# Nanobody substitutions against a Sigma-70-like protein

The target is a Sigma-70-like protein from Dinghuibacter, or possibly one domain of it.

Target sequence: MPDGQLVALLVKGDFAAYGQLIRRHQLLINKLGFVLTGDRKRASELVVATLMVLWTEREKVKDTIPFPCYLLELIVRLHKRNPPYLSDN

Starting nanobody, numbered sequentially along the chain: QVQLVETGGGLVQAGGSLRLSCATSGFLGNLFFMGWYRQAPGKERELVASIIVGVLILYADSVKGRFTISRDNAKNTISLEMNSLKPDDTAVYYCNIRLPKDVGRSNWGQGTQVTVSS

Co-folded model of the target and the binder:
Amino acid sequence: MPDGQLVALLVKGDFAAYGQLIRRHQLLINKLGFVLTGDRKRASELVVATLMVLWTEREKVKDTIPFPCYLLELIVRLHKRNPPYLSDN
Amino acid sequence: QVQLVETGGGLVQAGGSLRLSCATSGFLGNLFFMGWYRQAPGKERELVASIIVGVLILYADSVKGRFTISRDNAKNTISLEMNSLKPDDTAVYYCNIRLPKDVGRSNWGQGTQVTVSS
């Protein structure tokens, strides 16, 4: 199934489609986390935070650009905010 | 409310193995996040191993290749298999989950002590 079809399902709250998108792009996601942070621990925290926002704000996902480009836009935006991504509330 | 109970900790010699288990209070369905954290005295709690969206598996560099995280839906458990244990692995180990309905809410167990003697 193409990314565009999976994104349409994700926007509607399909958790399986979300999982399939992450499985397909997992190497990119991990690489982006490490490139941005330079540290494996911080990379993991940024990746988890990015995936949390992708899920909670799924209705806002752009279908006008390739999904990897949207992922890059999102993870960079979160990295620039510099918040605790896995804070224990 | 989700209840988590960790078991399987104990005293083991360096090079040994342990299997930690985290029992959940029934079948929880899909998990957004499941993970094991550890906290040694005087240190911050650190993420050791996690499965995100049932798909993405992440390990801390210090445990990669030695620890394996898994979930058994039939037994309602989340496990951490720990091999080639080192004294630096000594800590209290905590199970943590997040549900898709409320990803901002961490659900923690009370922890289980792992002590690795040299």

All structures and outcomes here are computed predictions, and none has been measured.

1. What does Ser106Asp in the binder's CDR3 do to the starting design? The candidate ranks far worse. Ser106 has no steady contact with the target, yet with aspartate there the binder cannot be placed with confidence. No lost serine contact accounts for this, though the added negative charge may be responsible.

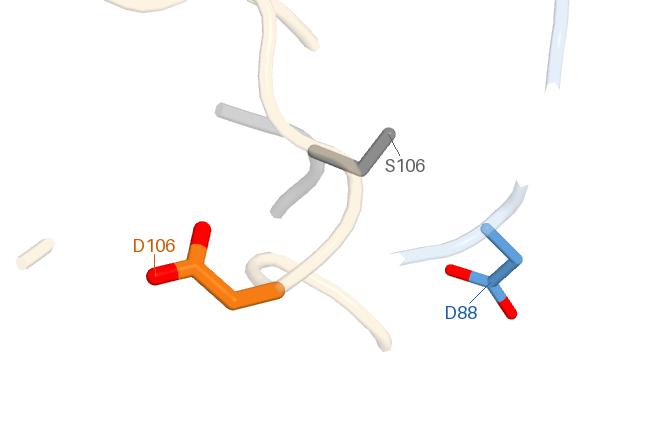
Ser106Asp near target Asp88, laid onto the earlier design's pose, with the old side chain gray, the new one orange and target residues blue. Dashes in these pictures mark polar contacts in a single prediction; some don't hold up in repeat predictions, and the text doesn't count them.

2. How does Leu31Ile in CDR1 compare with the starting design? It ranks better and becomes the best design so far. Either side chain only grazes target Phe15, but binder Ile52 gains packing against target Leu51. Branching closer to the backbone may help indirectly by adjusting how the loops sit.

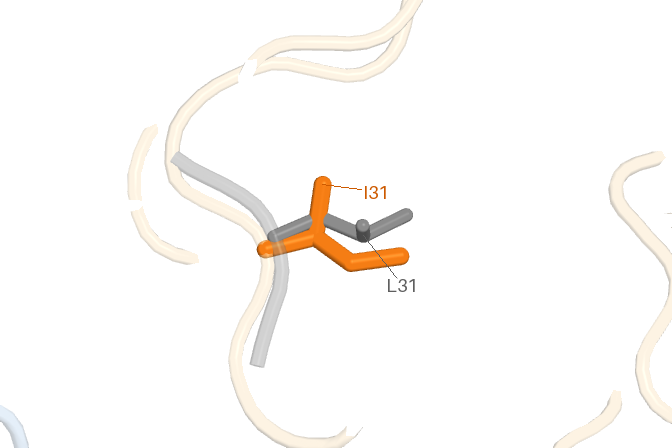
Ile replacing Leu31, with no target residue close enough to draw.

3. What happens when Val55Asp and Leu56Ile are made together in CDR2? The candidate ranks far worse and is dropped. Val55 packs against target Ile22 and Arg23, and Leu56 lightly touches a patch that includes target Gln26, Ile29 and Leu51. With both replaced, no reliable pose emerges. A charge beside Ile22 could be costly, but the two effects cannot be separated.

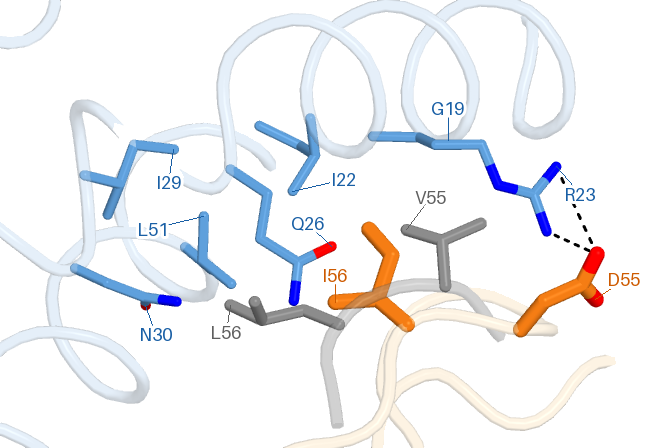
Val55Asp and Leu56Ile with target residues including Ile22, Arg23, Gln26 and Leu51.

4. How does Ile31Phe in CDR1 fare? It is predicted to bind much worse, so isoleucine stays. The ring makes only the same faint contact with target Phe15. The contacts do not explain the drop, although the loop may lack room for an aromatic side chain.

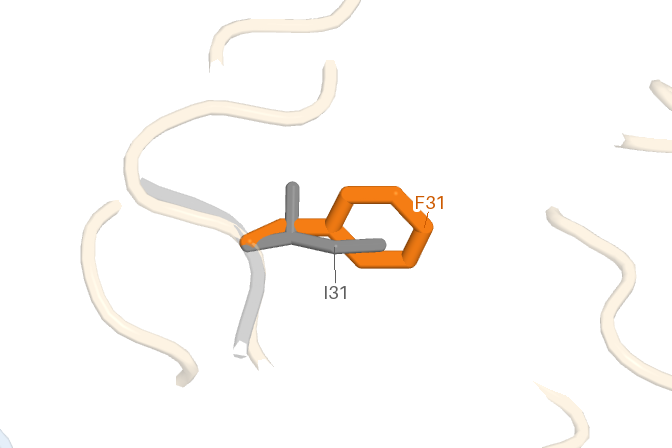
Ile31Phe, with no target residue near enough to show.

5. What follows from pairing Arg98Asn with Pro100Arg in CDR3? The modelled interaction gets much weaker. Asn98 still packs on target Met52. Arg100 keeps proline's contact with target Phe15 and its backbone hydrogen bond to target Trp55, but no longer packs on that tryptophan. Binder Phe32 picks up both aromatic residues, while binder Asn30 loses Phe15. A long, charged side chain may suit this surface poorly, though either substitution could be at fault.

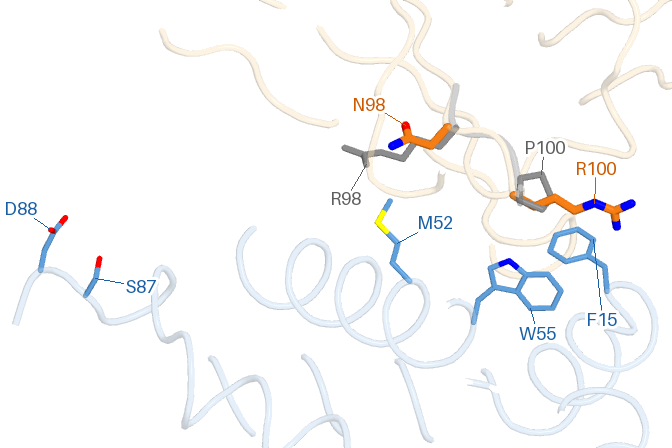
Arg98Asn and Pro100Arg with target residues including Phe15, Met52 and Trp55.

6. What is the effect of Val55Gln in CDR2? This substitution is computed to be strongly unfavorable. Valine's packing on target Ile22 and Arg23 gives way to a complex with no dependable pose. The site probably prefers a short, nonpolar side chain to a longer amide.

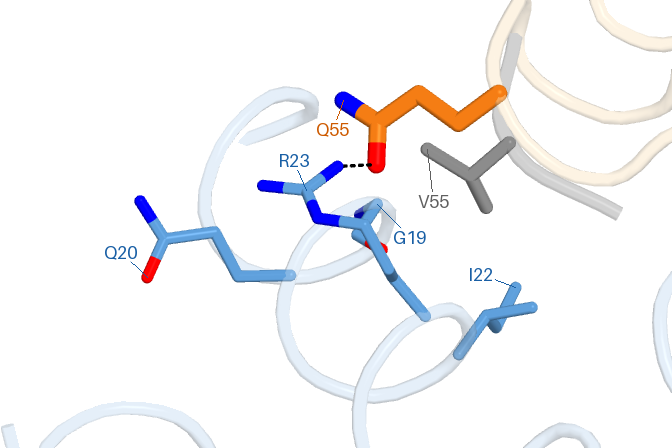
Val55Gln with target Gly19, Gln20, Ile22 and Arg23.

7. Where does Leu58Ile in CDR2 rank? It comes out about level with the best design so far, which keeps leucine. Both isomers pack on target Ser44, suggesting that the position of the branch matters little here.

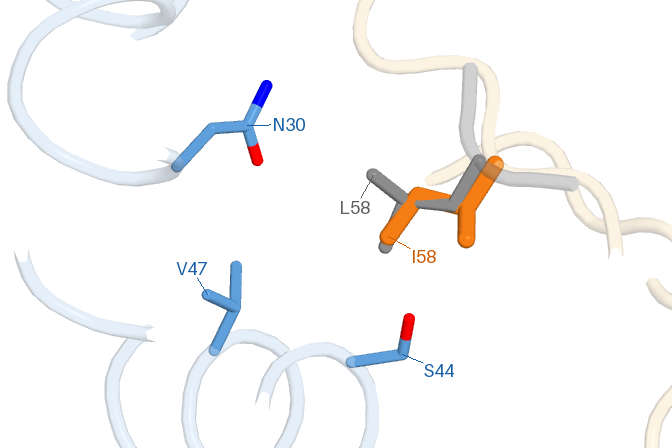
Leu58Ile with target Asn30, Ser44 and Val47.

8. How does the binder respond to Leu56Phe in CDR2? It is predicted to bind far worse. The ring turns leucine's light touches into packing on target Ile22, Gln26, Ile29, Asn30 and Leu51, and binder Val55 reaches target Gln26. However, binder Phe33 loses target Val48. The extra bulk may shift the binder, so closer contact at one spot need not improve the whole interface.

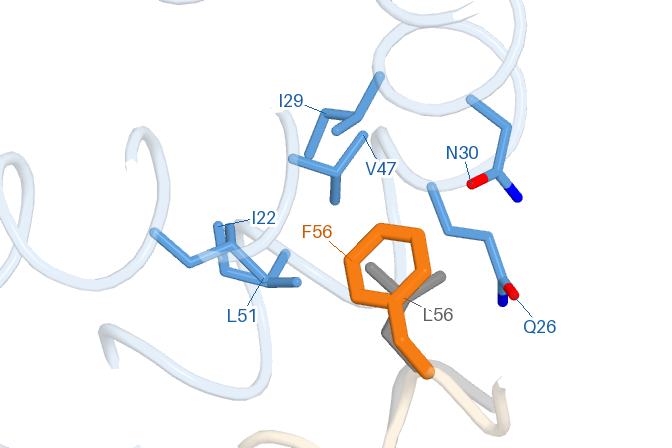
Leu56Phe with target Ile22, Gln26, Ile29, Asn30, Val47 and Leu51.

9. What comes of combining Asn30Asp in CDR1 with Pro100Ala in CDR3? The modelled interaction gets stronger, and both substitutions are carried forward. Asp30 packs on target Phe15 as asparagine does. Ala100 preserves proline's packing on target Phe15 and Trp55, along with the backbone hydrogen bond to Trp55. These unchanged contacts leave the gain unexplained, and neither substitution can be credited alone.

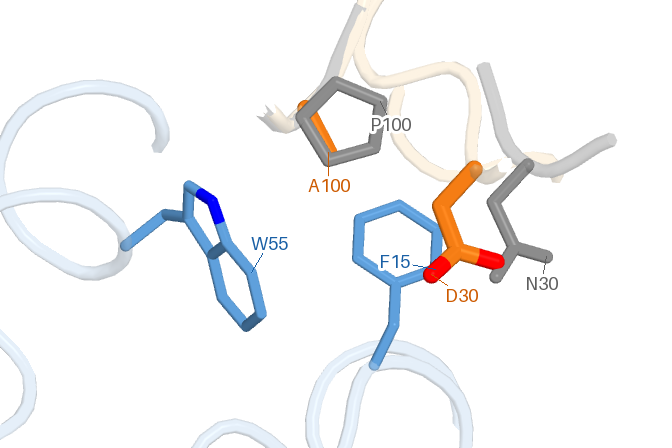
Asn30Asp and Pro100Ala with target Phe15 and Trp55.

10. How do Asp30Leu in CDR1 and Ile52Val in CDR2 perform together? The ranking is essentially unchanged, and neither is kept. Leu30 still packs on target Phe15, whereas valine, one carbon shorter than isoleucine, only brushes target Val48 and Leu51. Both positions may be tolerant, or a gain at one may offset a loss at the other.

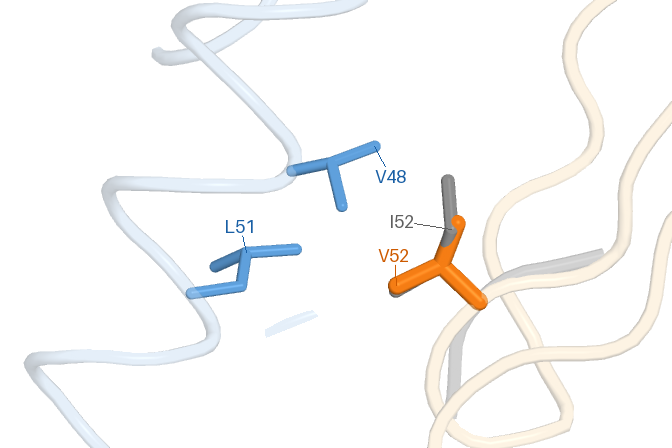
Ile52Val with target Val48 and Leu51.

11. What does Val55Leu in CDR2 do alongside Arg98Leu in CDR3? The pair is computed to be highly unfavorable. Leu55 keeps target Arg23 but trades Ile22 for Gly19. Binder Val53 takes up target Ile22, and binder Phe33 loses target Val48. Position 98 has only marginal contact with target Met52 before and after. The longer side chain at 55 may disturb the fit, but losing the arginine could also matter.

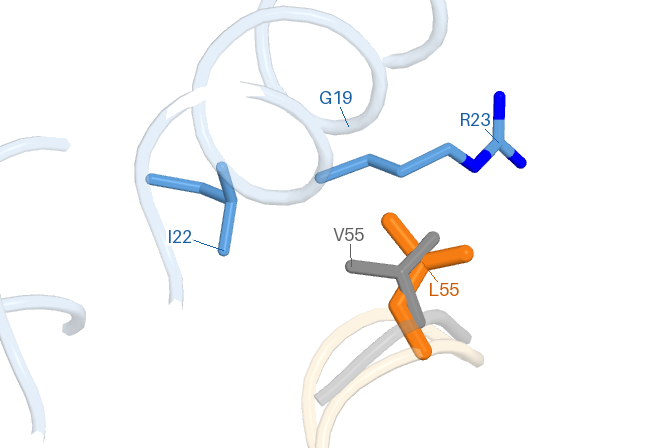
Val55Leu with target Gly19, Ile22 and Arg23.

12. What is the outcome of Val53Phe in CDR2? The candidate ranks far below the best design so far. Phenylalanine retains valine's packing on target Phe15 and Tyr18 and adds Ile22. Despite that added contact, the ring may be too large to settle against this helical face.

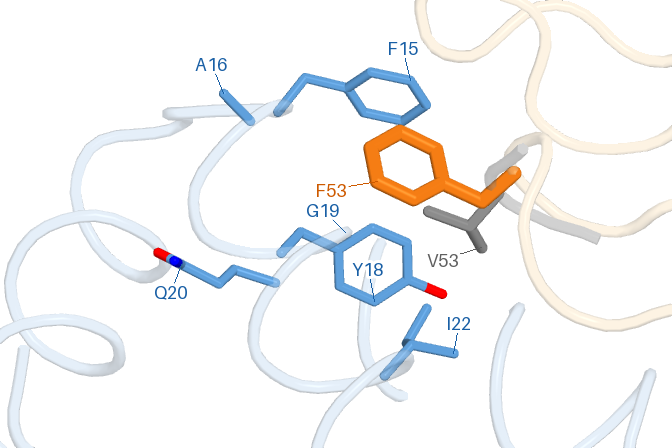
Val53Phe with target residues including Phe15, Tyr18, Gly19 and Ile22.

13. How does Ala100Asp in CDR3 change the prediction? The modelled interaction gets weaker, so alanine stays. Packing on target Phe15 and Trp55 persists, as does the backbone hydrogen bond. Binder Val53 and Trp108 even gain contacts with target Ile22 and Asp88, respectively. The likely cost is placing a carboxylate, which prefers water, against two aromatic side chains.

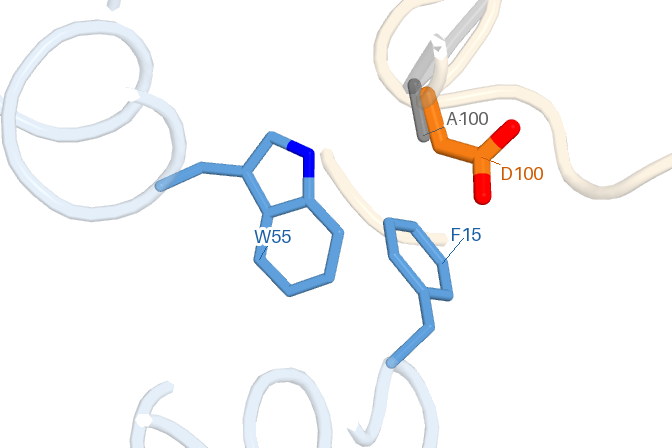
Ala100Asp with target Phe15 and Trp55.

14. What does Val103Pro do in CDR3? The candidate is predicted to bind better and becomes the best design so far. Proline keeps valine's packing on target Met52 and extends it to Thr56, while binder Val53 gains target Ile22. The ring may both fit this surface and hold the loop in a useful shape.

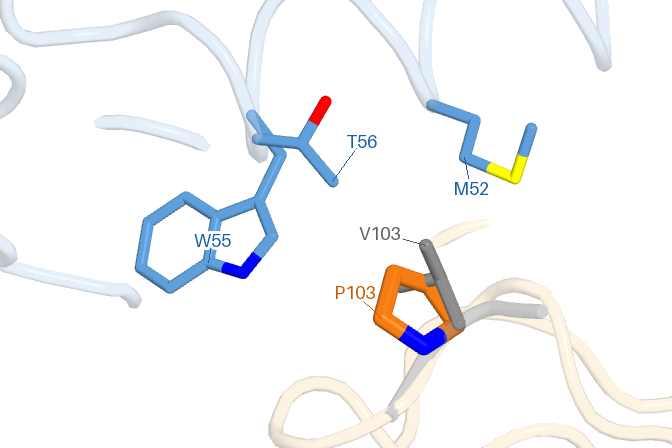
Val103Pro with target Met52, Trp55 and Thr56.

15. How does a candidate with Asp30Met in CDR1 and Val55Phe in CDR2 compare? It ranks much worse and is set aside. The partners stay the same: target Phe15 for position 30, and target Ile22 and Arg23 for position 55. Crowding by the ring would fit the earlier results at 55, but the contacts do not show it, and methionine may contribute.

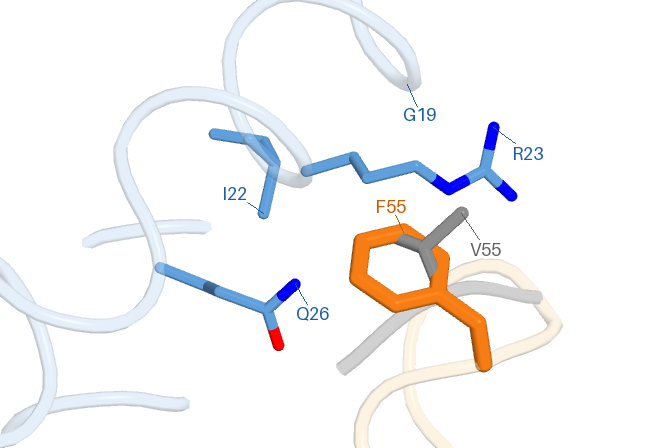
Val55Phe with target Gly19, Ile22, Arg23 and Gln26.

16. What difference does Tyr59Arg in CDR2 make? Predicted binding is about the same, and tyrosine is retained. Both side chains just skim target Arg40. Elsewhere, binder Glu44 forms a salt bridge with target Lys41, binder Leu56 packs on target Ile22, and binder Lys64 no longer sits near the like-charged Arg40. These seemingly helpful shifts bring no net gain.

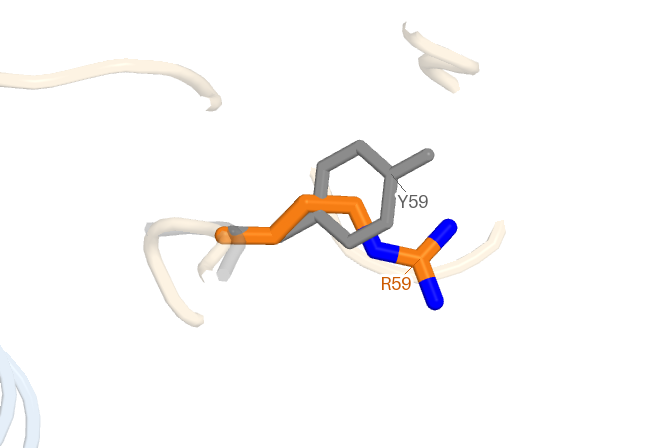
Tyr59Arg, with no target residue within drawing range.

17. What results from Gly104Lys in CDR3? The ranking hardly moves, so glycine stays. Lysine packs on target Met52, which glycine only grazes. Binder Val53 loses target Ile22, and binder Lys64 moves clear of target Arg40. The gains and the loss may roughly cancel.

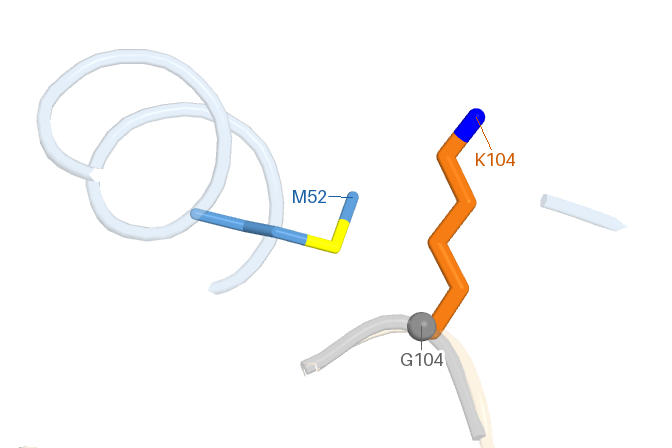
Gly104Lys with target Met52.

The best design overall is candidate 14, which carries Asn30Asp, Leu31Ile, Pro100Ala and Val103Pro. It ranks far better than the start, and its interface is predicted with confidence.

Final sequence: QVQLVETGGGLVQAGGSLRLSCATSGFLGDIFFMGWYRQAPGKERELVASIIVGVLILYADSVKGRFTISRDNAKNTISLEMNSLKPDDTAVYYCNIRLAKDPGRSNWGQGTQVTVSS

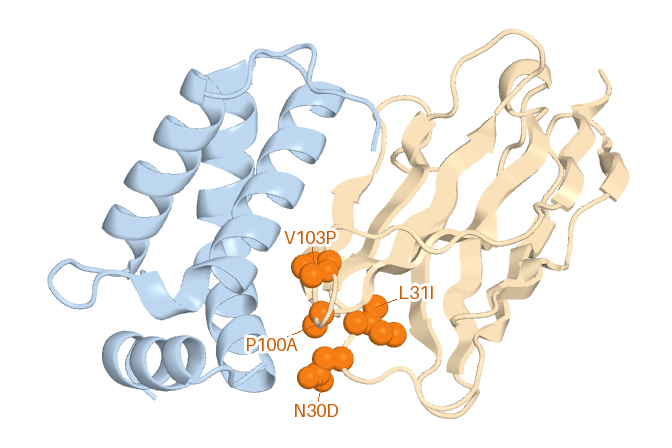
The whole final complex, with the target pale blue, the binder pale orange and side chains that differ from the start as orange spheres.

The predictions favor a binder that covers the target's helical surface with closely fitting, mostly nonpolar side chains. Binder Phe32 lies against target Tyr18, Val48, Leu51 and Met52, and binder Phe33 and Ile52 also meet Val48. Binder Val53 and Val55 cover target Phe15, Tyr18, Ile22 and Arg23, and both positions appear to need a small, branched side chain. Framework Asp61 supplies a salt bridge to target Arg40. Phe32, Phe33 and Asp61 are never varied, so their importance is inferred from contacts alone.

In CDR3, the models favor a compact, uncharged residue at 100, packed on target Phe15 and Trp55 with a backbone hydrogen bond to Trp55, and proline at 103 against target Met52 and Thr56. Isoleucine is preferred at binder position 31, while 58, 59 and 104 tolerate the substitutions tried, and 30 reaches target Phe15 with polar or nonpolar side chains. The predictions argue against phenylalanine at binder positions 31, 53 and 56, aspartate at 100 and 106, and replacing Val55, since every candidate that does so ranks far worse.